Target, an HTH MarR-type domain-containing protein: MSSRPDAAESLGPALAFLERLWALNHALEQLSGQMAKRLGVTAQQRLIIRCVGKFPGVPAGQLASLLHLDPGTISASLARLEAKGLIERKRDQKDQRRTWLGLTDAGRALDCSTPGTVECAVEALLAGTHVSDIEATARVLSSLRAHLEQQLEP

Starting nanobody binder, numbered sequentially along the chain: QVQLQESGGGLVQAGGSLRLSCAASGTTAGIFTDGWYRQAPGKQREWVAGIGFFDFIIYADFVKGRFTISRDNAKNTVFLQMNSLKPEDTAVYYCNRSLLTLKQGSSPWGKGTQVTVSS

This is the structural model for those sequences.
């Protein structure tokens, strides 16, 4: 990815920042599409699988909150993954109201580090980046989210 | 290498409360998620609650509303406040730290702390 300093300077700092954000979003979308073709799951679907593997029994609502997905989106994604045989819902025999999400054997096969994924790229970045820079980046992104939310009407 | 030690378990009547502690020692730098797990006799270990590096908190469906996970980073300690305890919460409770990178892995399981809830 290359940039042209003269173009960014002429657009001002806010628009230059937004260009970087859109470039990042574009790269994420491209890789997710490639993942869907090569691996049978999008970046979002894989992230769901990884979260279910790490947090067995997590309620769908909390998973939606963690991933910043609306309830309809997470519900549809979980149904699709269940139909693919990658996740399952289980009922506790002692408490039939307890239902939890888990991975099937096929889902567990995907619950590992895999080349060509968004996760792999992020892992490589984090392995080569100082923890203080990661923390600063997280703070800036959280602040941007708050500023964006302040623009939303009630 | 990170070592985790659980404490704070005990015998309590149904409806009572306990506060579990998980002290981390060794190398604590990095991006990680801490979690509480439990294992009742004859059952598989099950996840109870998690707290992440970026302050996200999540709970298994069966404990939400009754338990609260928290972390004191200055003391390298994770807590589980358990209220409104039920006999089915009887189990050995474990904490575990899961590191972001595969090279670091997760912490070894400790001995856990026994929680017994009488009816």
């Amino acid at each position: 990815m290359s940039s042209r300093p003269d173009a960014a300077e002429s657009l001002g700092p806010a628009l230059a920042f937004l260009e970087r954000l859109w470039a990042l979003n574009h790269a994420l979308e491209q890789l997710s599409g490639q993942m869907a073709k090569r691996l049978g799951v999008t970046a979002q679907q894989r992230l769901i699988i990884r979260c279910v593997g790490k947090f067995p029994g997590v309620p769908a609502g909390q998973l939606a909150s963690l991933l910043h997905l609306d309830p309809g989106t997470i519900s549809a994604s979980l149904a699709r993954l269940e139909a693919k045989g990658l996740i399952e819902r289980k009922r506790d025999q002692k408490d039939q109201r307890r239902t939890w999400l888990g991975l099937t054997d096929a889902g567990r096969a995907l619950d590992c580090s895999t080349p060509g994924t968004v996760e792999c790229a992020v892992e490589a970045l984090l392995a080569g980046t100082h923890v203080s820079d990661i923390e600063a980046t997280a703070r800036v992104l959280s602040s941007l989210r708050a500023h964006l939310e302040q623009q939303l009407e009630p | 290498q990170v070592q985790l030690q659980e404490s704070g378990g005990g015998l309590v009547q149904a409806g009572g409360s306990l506060r579990l502690s998980c002290a981390a020692s060794g190398t604590t730098a990095g991006i990680f998620t801490d979690g509480w797990y439990r294992q009742a006799p004859g059952k598989q270990r099950e996840w109870v609650a998690g707290i992440g590096f970026f302050d996200f908190i999540i709970y298994a469906d069966f404990v939400k509303g009754r338990f609260t996970i928290s972390r004191d980073n200055a003391k390298n300690t994770v807590f589980l406040q358990m209220n409104s305890l039920k006999p089915e919460d009887t189990a050995v409770y474990y904490c575990n730290r899961s590191l972001l990178t595969l090279k670091q892995g997760s912490s070894p399981w400790g001995k856990g702390t026994q929680v017994t809830v009488s009816s």

Every structure and outcome here was predicted, and nothing was measured.

## Mutant 1

Gly52→Val, in the binder's CDR2, was predicted to improve binding. Glycine had made no consistent contact, whereas valine rested against target Phe55 and Leu66, probably filling space beside this hydrophobic patch. The binder shifted: its Phe53 moved from target Glu135 to Leu66, its Phe56 left target Phe55 and reached Ser65, and its Asn96 hydrogen-bonded to target Lys54. This became the working design.

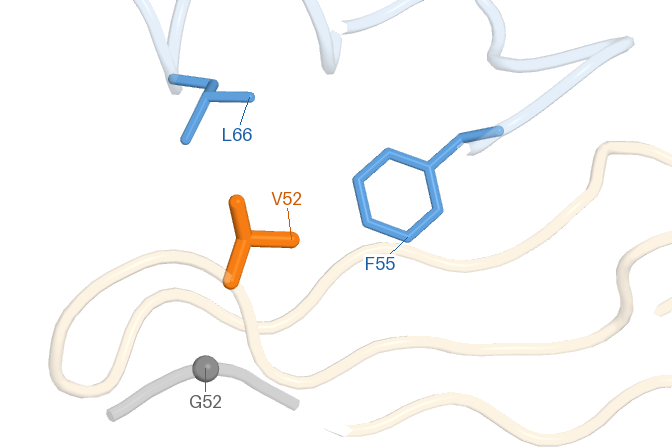
Gly52→Val beside target Phe55 and Leu66, with the old residue gray, the new one orange and target residues blue. In every panel, a dashed line is a polar contact in that particular model; only those that persist from model to model count as bonds in the text.

## Mutant 2

Gly30→Arg/Phe53→Tyr, in CDR1 and CDR2, left the ranking essentially unchanged. Arginine lay against target Val131, which glycine had only grazed. Tyrosine gave up the phenylalanine's contacts with target Leu47 and Leu66, and binder Asn96 lost its bond to target Lys54. These effects may have cancelled, or each may have mattered little. Neither substitution was kept.

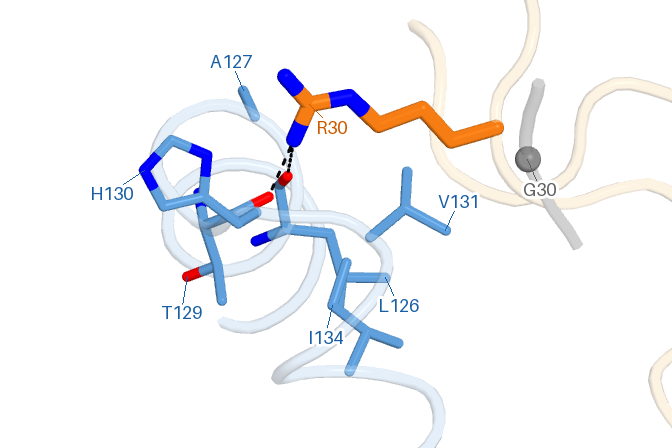
Gly30→Arg with nearby target residues, including Leu126, Val131 and Ile134.

## Mutant 3

The modelled interface improved with Leu102→Thr/Gln104→Val in CDR3. Neither original residue had engaged the target consistently. Now Thr102 made backbone hydrogen bonds to target Arg50 and Lys54, and Val104 leaned on that lysine.

In the shifted pose, binder Leu99 and Thr101 gained backbone bonds to target Lys54 and Arg50, respectively, and binder Leu100 met target Glu119. Binder Asn96 and Ser106 stopped bonding to the lysine. The benefit seemed to come from reseating the whole loop, and both substitutions were carried forward.

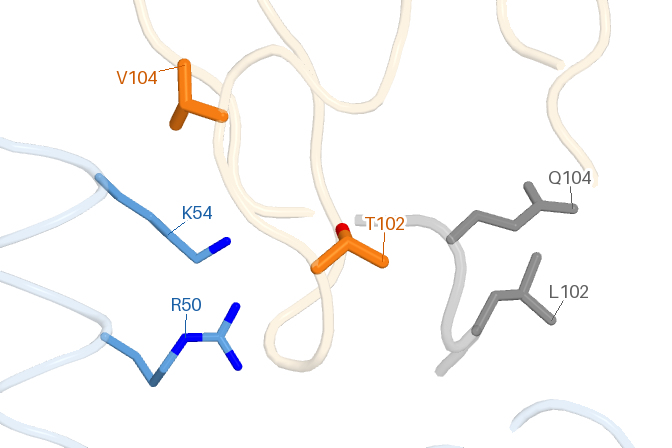
Leu102→Thr/Gln104→Val near target Arg50 and Lys54, with the old binder overlaid on the new pose.

## Mutant 4

Val104→Glu, in CDR3, was predicted to impair binding. Valine had touched target Lys54, but glutamate formed no lasting contact despite its complementary charge. Binder Leu99 and Thr102 lost their backbone bonds to target Lys54 and Arg50, respectively, and binder Leu100 left target Glu119. A carboxylate here may have disturbed the loop's placement. The working design retained valine.

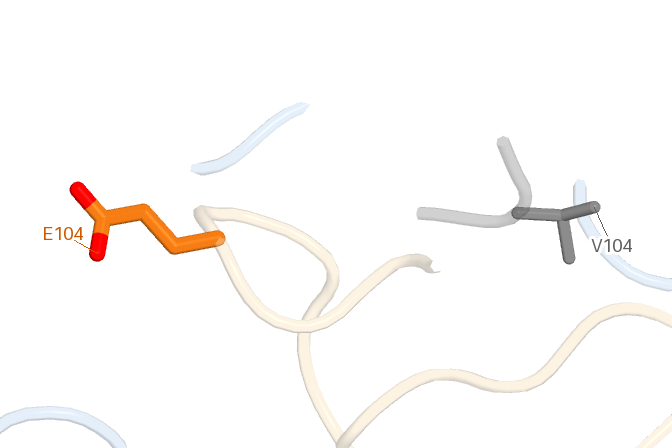
Val104→Glu, with the old binder overlaid on the new pose and no target residue near enough to draw.

## Mutant 5

Ile58→Leu/Leu99→Thr, in CDR2 and CDR3, ranked better. Leu58 covered target Phe55 and Gln62 as isoleucine had. Thr99 preserved the backbone bond to target Lys54 but dropped the leucine's contact with target Glu123, which now hydrogen-bonded to binder Thr101. Binder Trp47 and Leu100 also reached target Gly57 and Val122, respectively. A smaller, polar neighbour may have suited the glutamate, although neither substitution was tested alone. Both entered the working design.

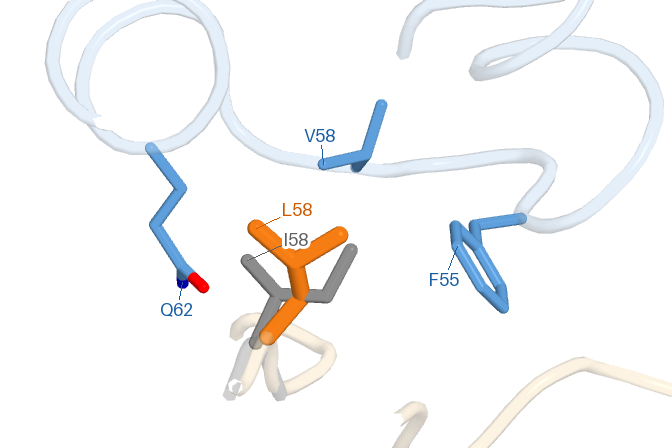
Ile58→Leu beside target Phe55, Val58 and Gln62.

## Mutant 6

With Thr33→Tyr/Thr101→Asp, in CDR1 and CDR3, the modelled interface deteriorated sharply. Tyr33 still touched target Lys54 and Phe55. Thr101, however, had nestled among target Glu119, Cys120 and Glu123, bonding to Arg50 and Glu123, while aspartate merely brushed target Val131.

The binder moved, its Gly30 and Thr102 finding new contacts as its Ile31, Trp47 and Phe54 lost some. Repulsion between aspartate and the target glutamates was a plausible cause, though tyrosine's bulk could have contributed. The pair was discarded.

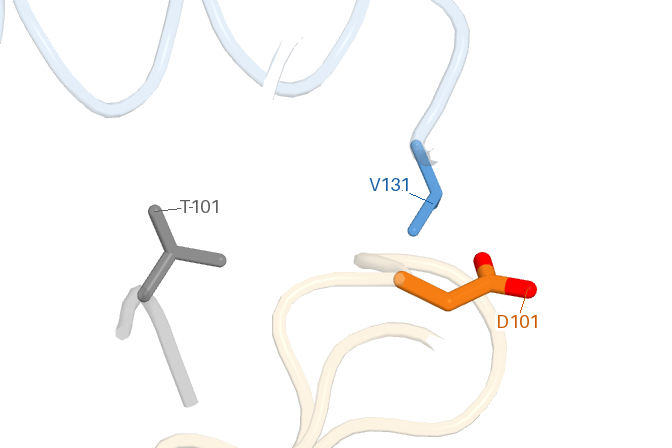
Thr101→Asp near target Val131, with the old binder overlaid on the new pose.

## Mutant 7

Ser98→Gln, in CDR3, was predicted to destabilize the complex severely. Both side chains hydrogen-bonded to target Lys54, but with glutamine, binder Thr99 lost its backbone bond to that lysine. Binder Trp47 and Leu100 also parted from target Gly57 and Val122. The longer side chain probably kept its bond at the expense of its neighbours' fit. Serine stayed.

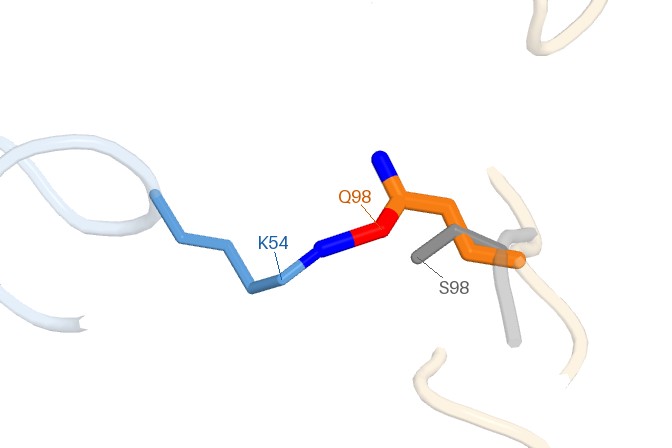
Ser98→Gln at target Lys54, with the old binder overlaid on the new pose.

## Mutant 8

Gly30→Lys/Val104→Ala, in CDR1 and CDR3, was predicted to be tolerated, with no clear gain. Where glycine had been idle, lysine touched target Val131 and hydrogen-bonded to the backbone of target Leu126, Ala127 and Thr129. Alanine kept little of valine's contact with target Lys54, while binder Thr33 and Phe53 left target Lys54 and Leu66, respectively. The new bonds may only have offset the lost packing. The working design was unchanged.

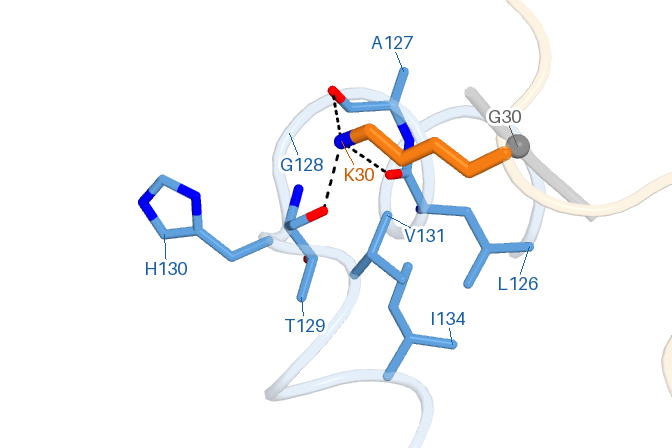
Gly30→Lys beside target Leu126 through Val131 and Ile134.

## Mutant 9

Phe54→Val/Thr102→Gln, in CDR2 and CDR3, ranked about level with the working design. Valine lost the ring's contacts with target Ile134 and Ala138, and binder Phe53 left target Leu66, suggesting that this packing was dispensable. Gln102 reproduced threonine's backbone bonds to target Arg50 and Lys54, so these did not require threonine itself. Neither substitution was adopted.

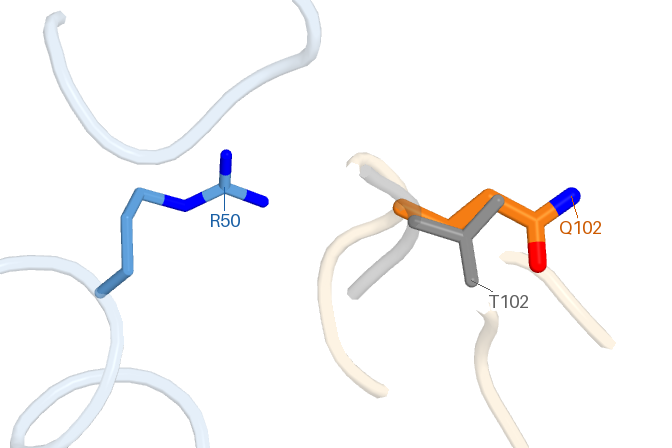
Thr102→Gln beside target Arg50.

## Mutant 10

Gly50→Ala/Val52→Tyr, both in CDR2, was predicted to be highly damaging. Gly50 had skimmed target Phe55 and Val52 had pressed against it. The mutant could not be placed reliably on the target, so its contacts were unknown. Enlarging both residues may have crowded the target's ring. The pair was dropped.

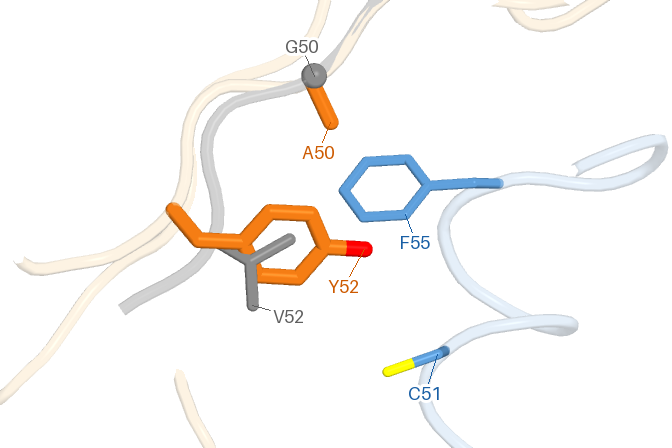
Gly50→Ala/Val52→Tyr near target Cys51 and Phe55, with the mutant overlaid on the earlier pose.

## Mutant 11

Phe54→Leu/Ser98→Thr, in CDR2 and CDR3, was predicted to stabilize the complex. Leucine exchanged the ring's packing against target Ile134 and Ala138 for glancing contact with Glu135 and Ala138. Thr98 kept serine's hydrogen bond to target Lys54, and binder Leu100 gained a backbone bond to target Glu123. Threonine offers serine's reach with an added branch and may have steadied the loop, but its contribution was not isolated. This became the working design.

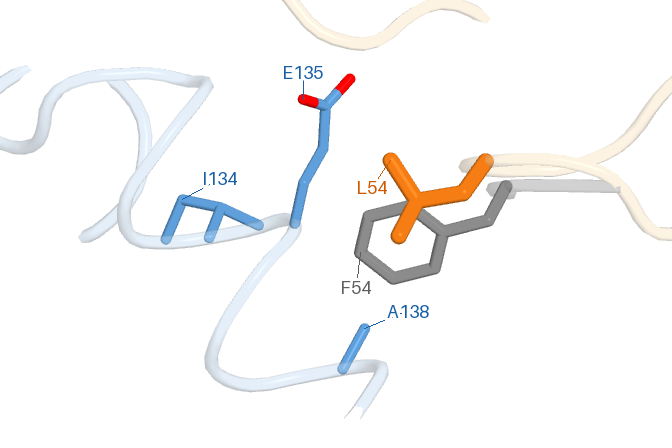
Phe54→Leu beside target Ile134, Glu135 and Ala138.

## Mutant 12

Gly50→Leu/Lys103→Gln, in CDR2 and CDR3, ranked far worse. Leucine pressed on target Phe55, which glycine had scarcely reached, and glutamine lost lysine's contact with target Asp111. As the pose changed, binder Trp47 and Leu100 gained contacts, but binder Ile31, Thr33 and Tyr37 lost theirs with target Ile134, Phe55 and Lys54, respectively. Crowding at the ring, loss of a favorable charge pairing, or both could have been responsible. Neither substitution was kept.

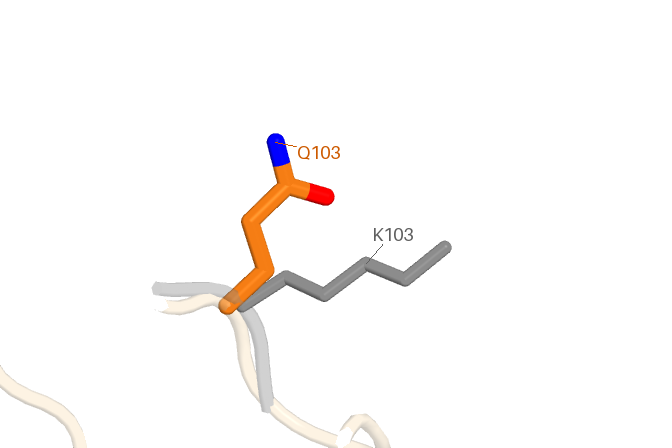
Lys103→Gln, with the old binder overlaid on the new pose and no target residue near enough to draw.

## Mutant 13

In CDR2, Leu54→Asp/Phe56→Ile was predicted to impair binding. Aspartate replaced a lightly engaged leucine with a negative charge close to target Glu135, a likely source of repulsion. Isoleucine kept the phenylalanine's contact with target Leu66 but not Ser65, and binder Leu100 lost its backbone bond to target Glu123. The working design stood.

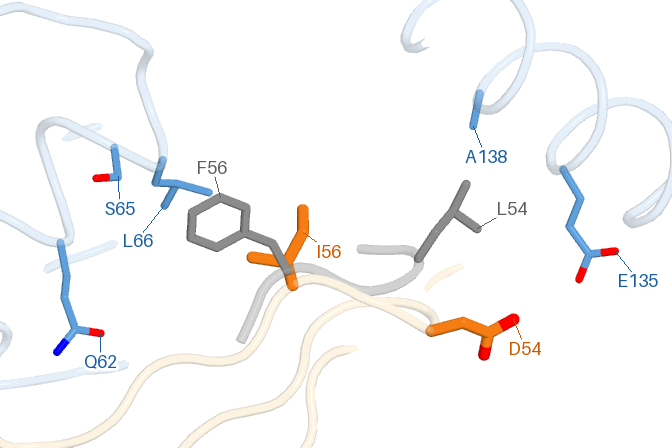
Leu54→Asp/Phe56→Ile with target residues including Ser65, Leu66 and Glu135.

## Mutant 14

Phe56→Ile alone made no appreciable difference to predicted binding. Again this CDR2 residue held target Leu66 and released Ser65. Binder Phe53 reached target Ile134, while binder Asp61 came near the like-charged target Asp92. The neutral result pointed to Leu54→Asp as the main liability in the preceding mutant. Isoleucine was not carried forward.

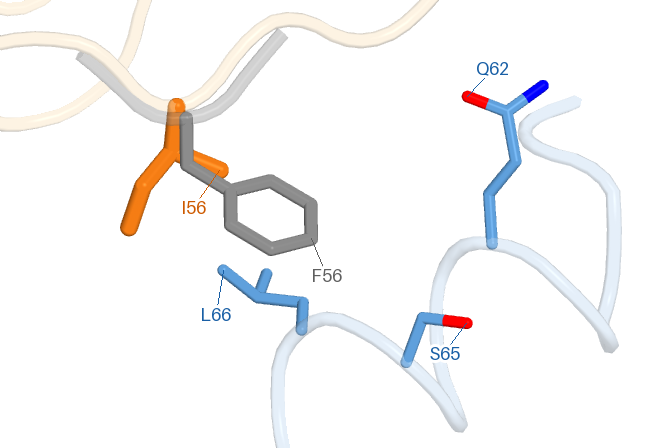
Phe56→Ile beside target Gln62, Ser65 and Leu66.

## Mutant 15

The CDR2 pair Val52→Ile/Phe56→Tyr ranked much the same as the working design. Isoleucine sat against target Phe55 as valine had. Tyrosine stayed on target Leu66 and replaced packing against Ser65 with a hydrogen bond to its backbone, while binder Asp61 met target Arg98. The new bond may have done little more than replace bonds to water. Both substitutions were set aside.

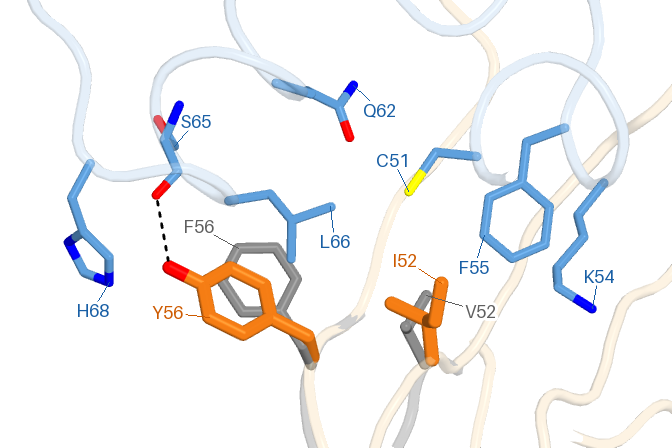
Val52→Ile/Phe56→Tyr with target residues including Phe55, Ser65 and Leu66.

## Mutant 16

Phe53→Asp/Leu54→Ile, in CDR2, was predicted to impair binding greatly. No dependable pose emerged. The earlier contacts did not explain this, since in the working design Phe53 had no persistent partner and Leu54 only grazed target Glu135 and Ala138. An acidic residue in this part of the loop might again have been unfavorable, but the substitutions were not separated. Both were rejected.

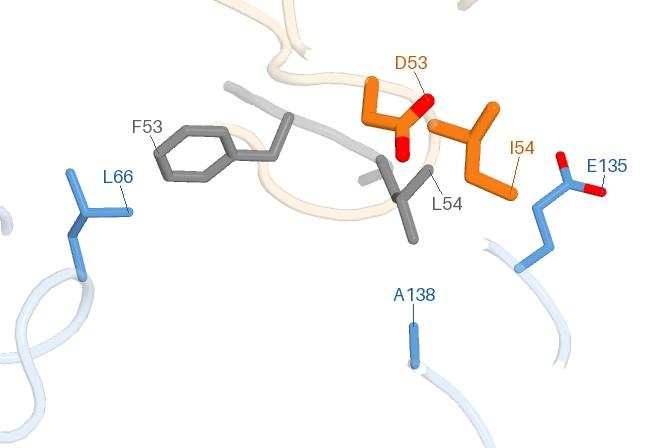
Phe53→Asp/Leu54→Ile near target Leu66, Glu135 and Ala138, with the mutant overlaid on the earlier pose.

## Final design

Mutant 11 was the best overall, ranking far better than the start and giving a confidently predicted interface. It carried Gly52→Val/Phe54→Leu/Ile58→Leu/Ser98→Thr/Leu99→Thr/Leu102→Thr/Gln104→Val.

Final sequence: QVQLQESGGGLVQAGGSLRLSCAASGTTAGIFTDGWYRQAPGKQREWVAGIVFLDFILYADFVKGRFTISRDNAKNTVFLQMNSLKPEDTAVYYCNRTTLTTKVGSSPWGKGTQVTVSS

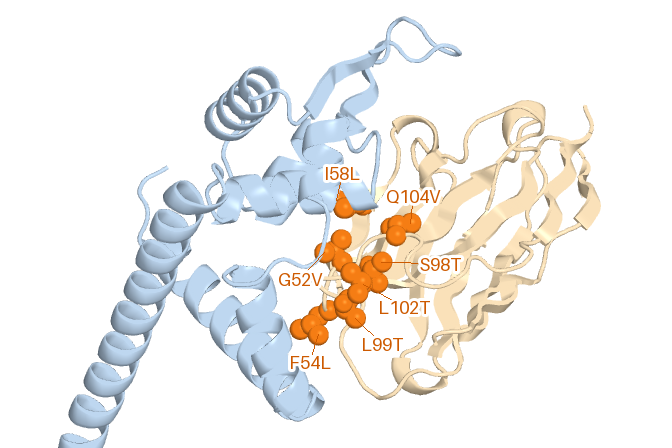
The final complex, with the target pale blue, the binder pale orange and side chains that differ from the start as orange spheres.

## What this target wants from a binder

The predictions favored a close, largely hydrophobic fit around target Phe55, supplied by binder Thr33, Trp47, Val52 and Leu58. Valine or isoleucine suited position 52, alongside glycine at 50. At binder position 56, phenylalanine, tyrosine and isoleucine all covered target Leu66, while binder Ile31 rested on target Leu126 and Ile134.

They also favored a CDR3 rich in short polar side chains, with backbone bonds to target Arg50, Lys54 and Glu123. Serine or threonine suited binder position 98, and Thr99, Leu100 and Thr101 lined the acidic target helix bearing Glu119 and Glu123. Binder position 102 accepted threonine or glutamine, Lys103 faced target Asp111, and a small nonpolar residue served at 104.

The models argued most directly against glutamine at binder position 98 and acidic residues at 54 and 104. Aspartate at 53 or 101, tyrosine at 33 or 52, enlargement of Gly50 and loss of Lys103 were also suspect, though seen only in paired substitutions. Extra contacts from position 30 brought no net predicted gain, and preserving the fit around target Lys54 and Phe55 and the seating of CDR3 appeared to matter more.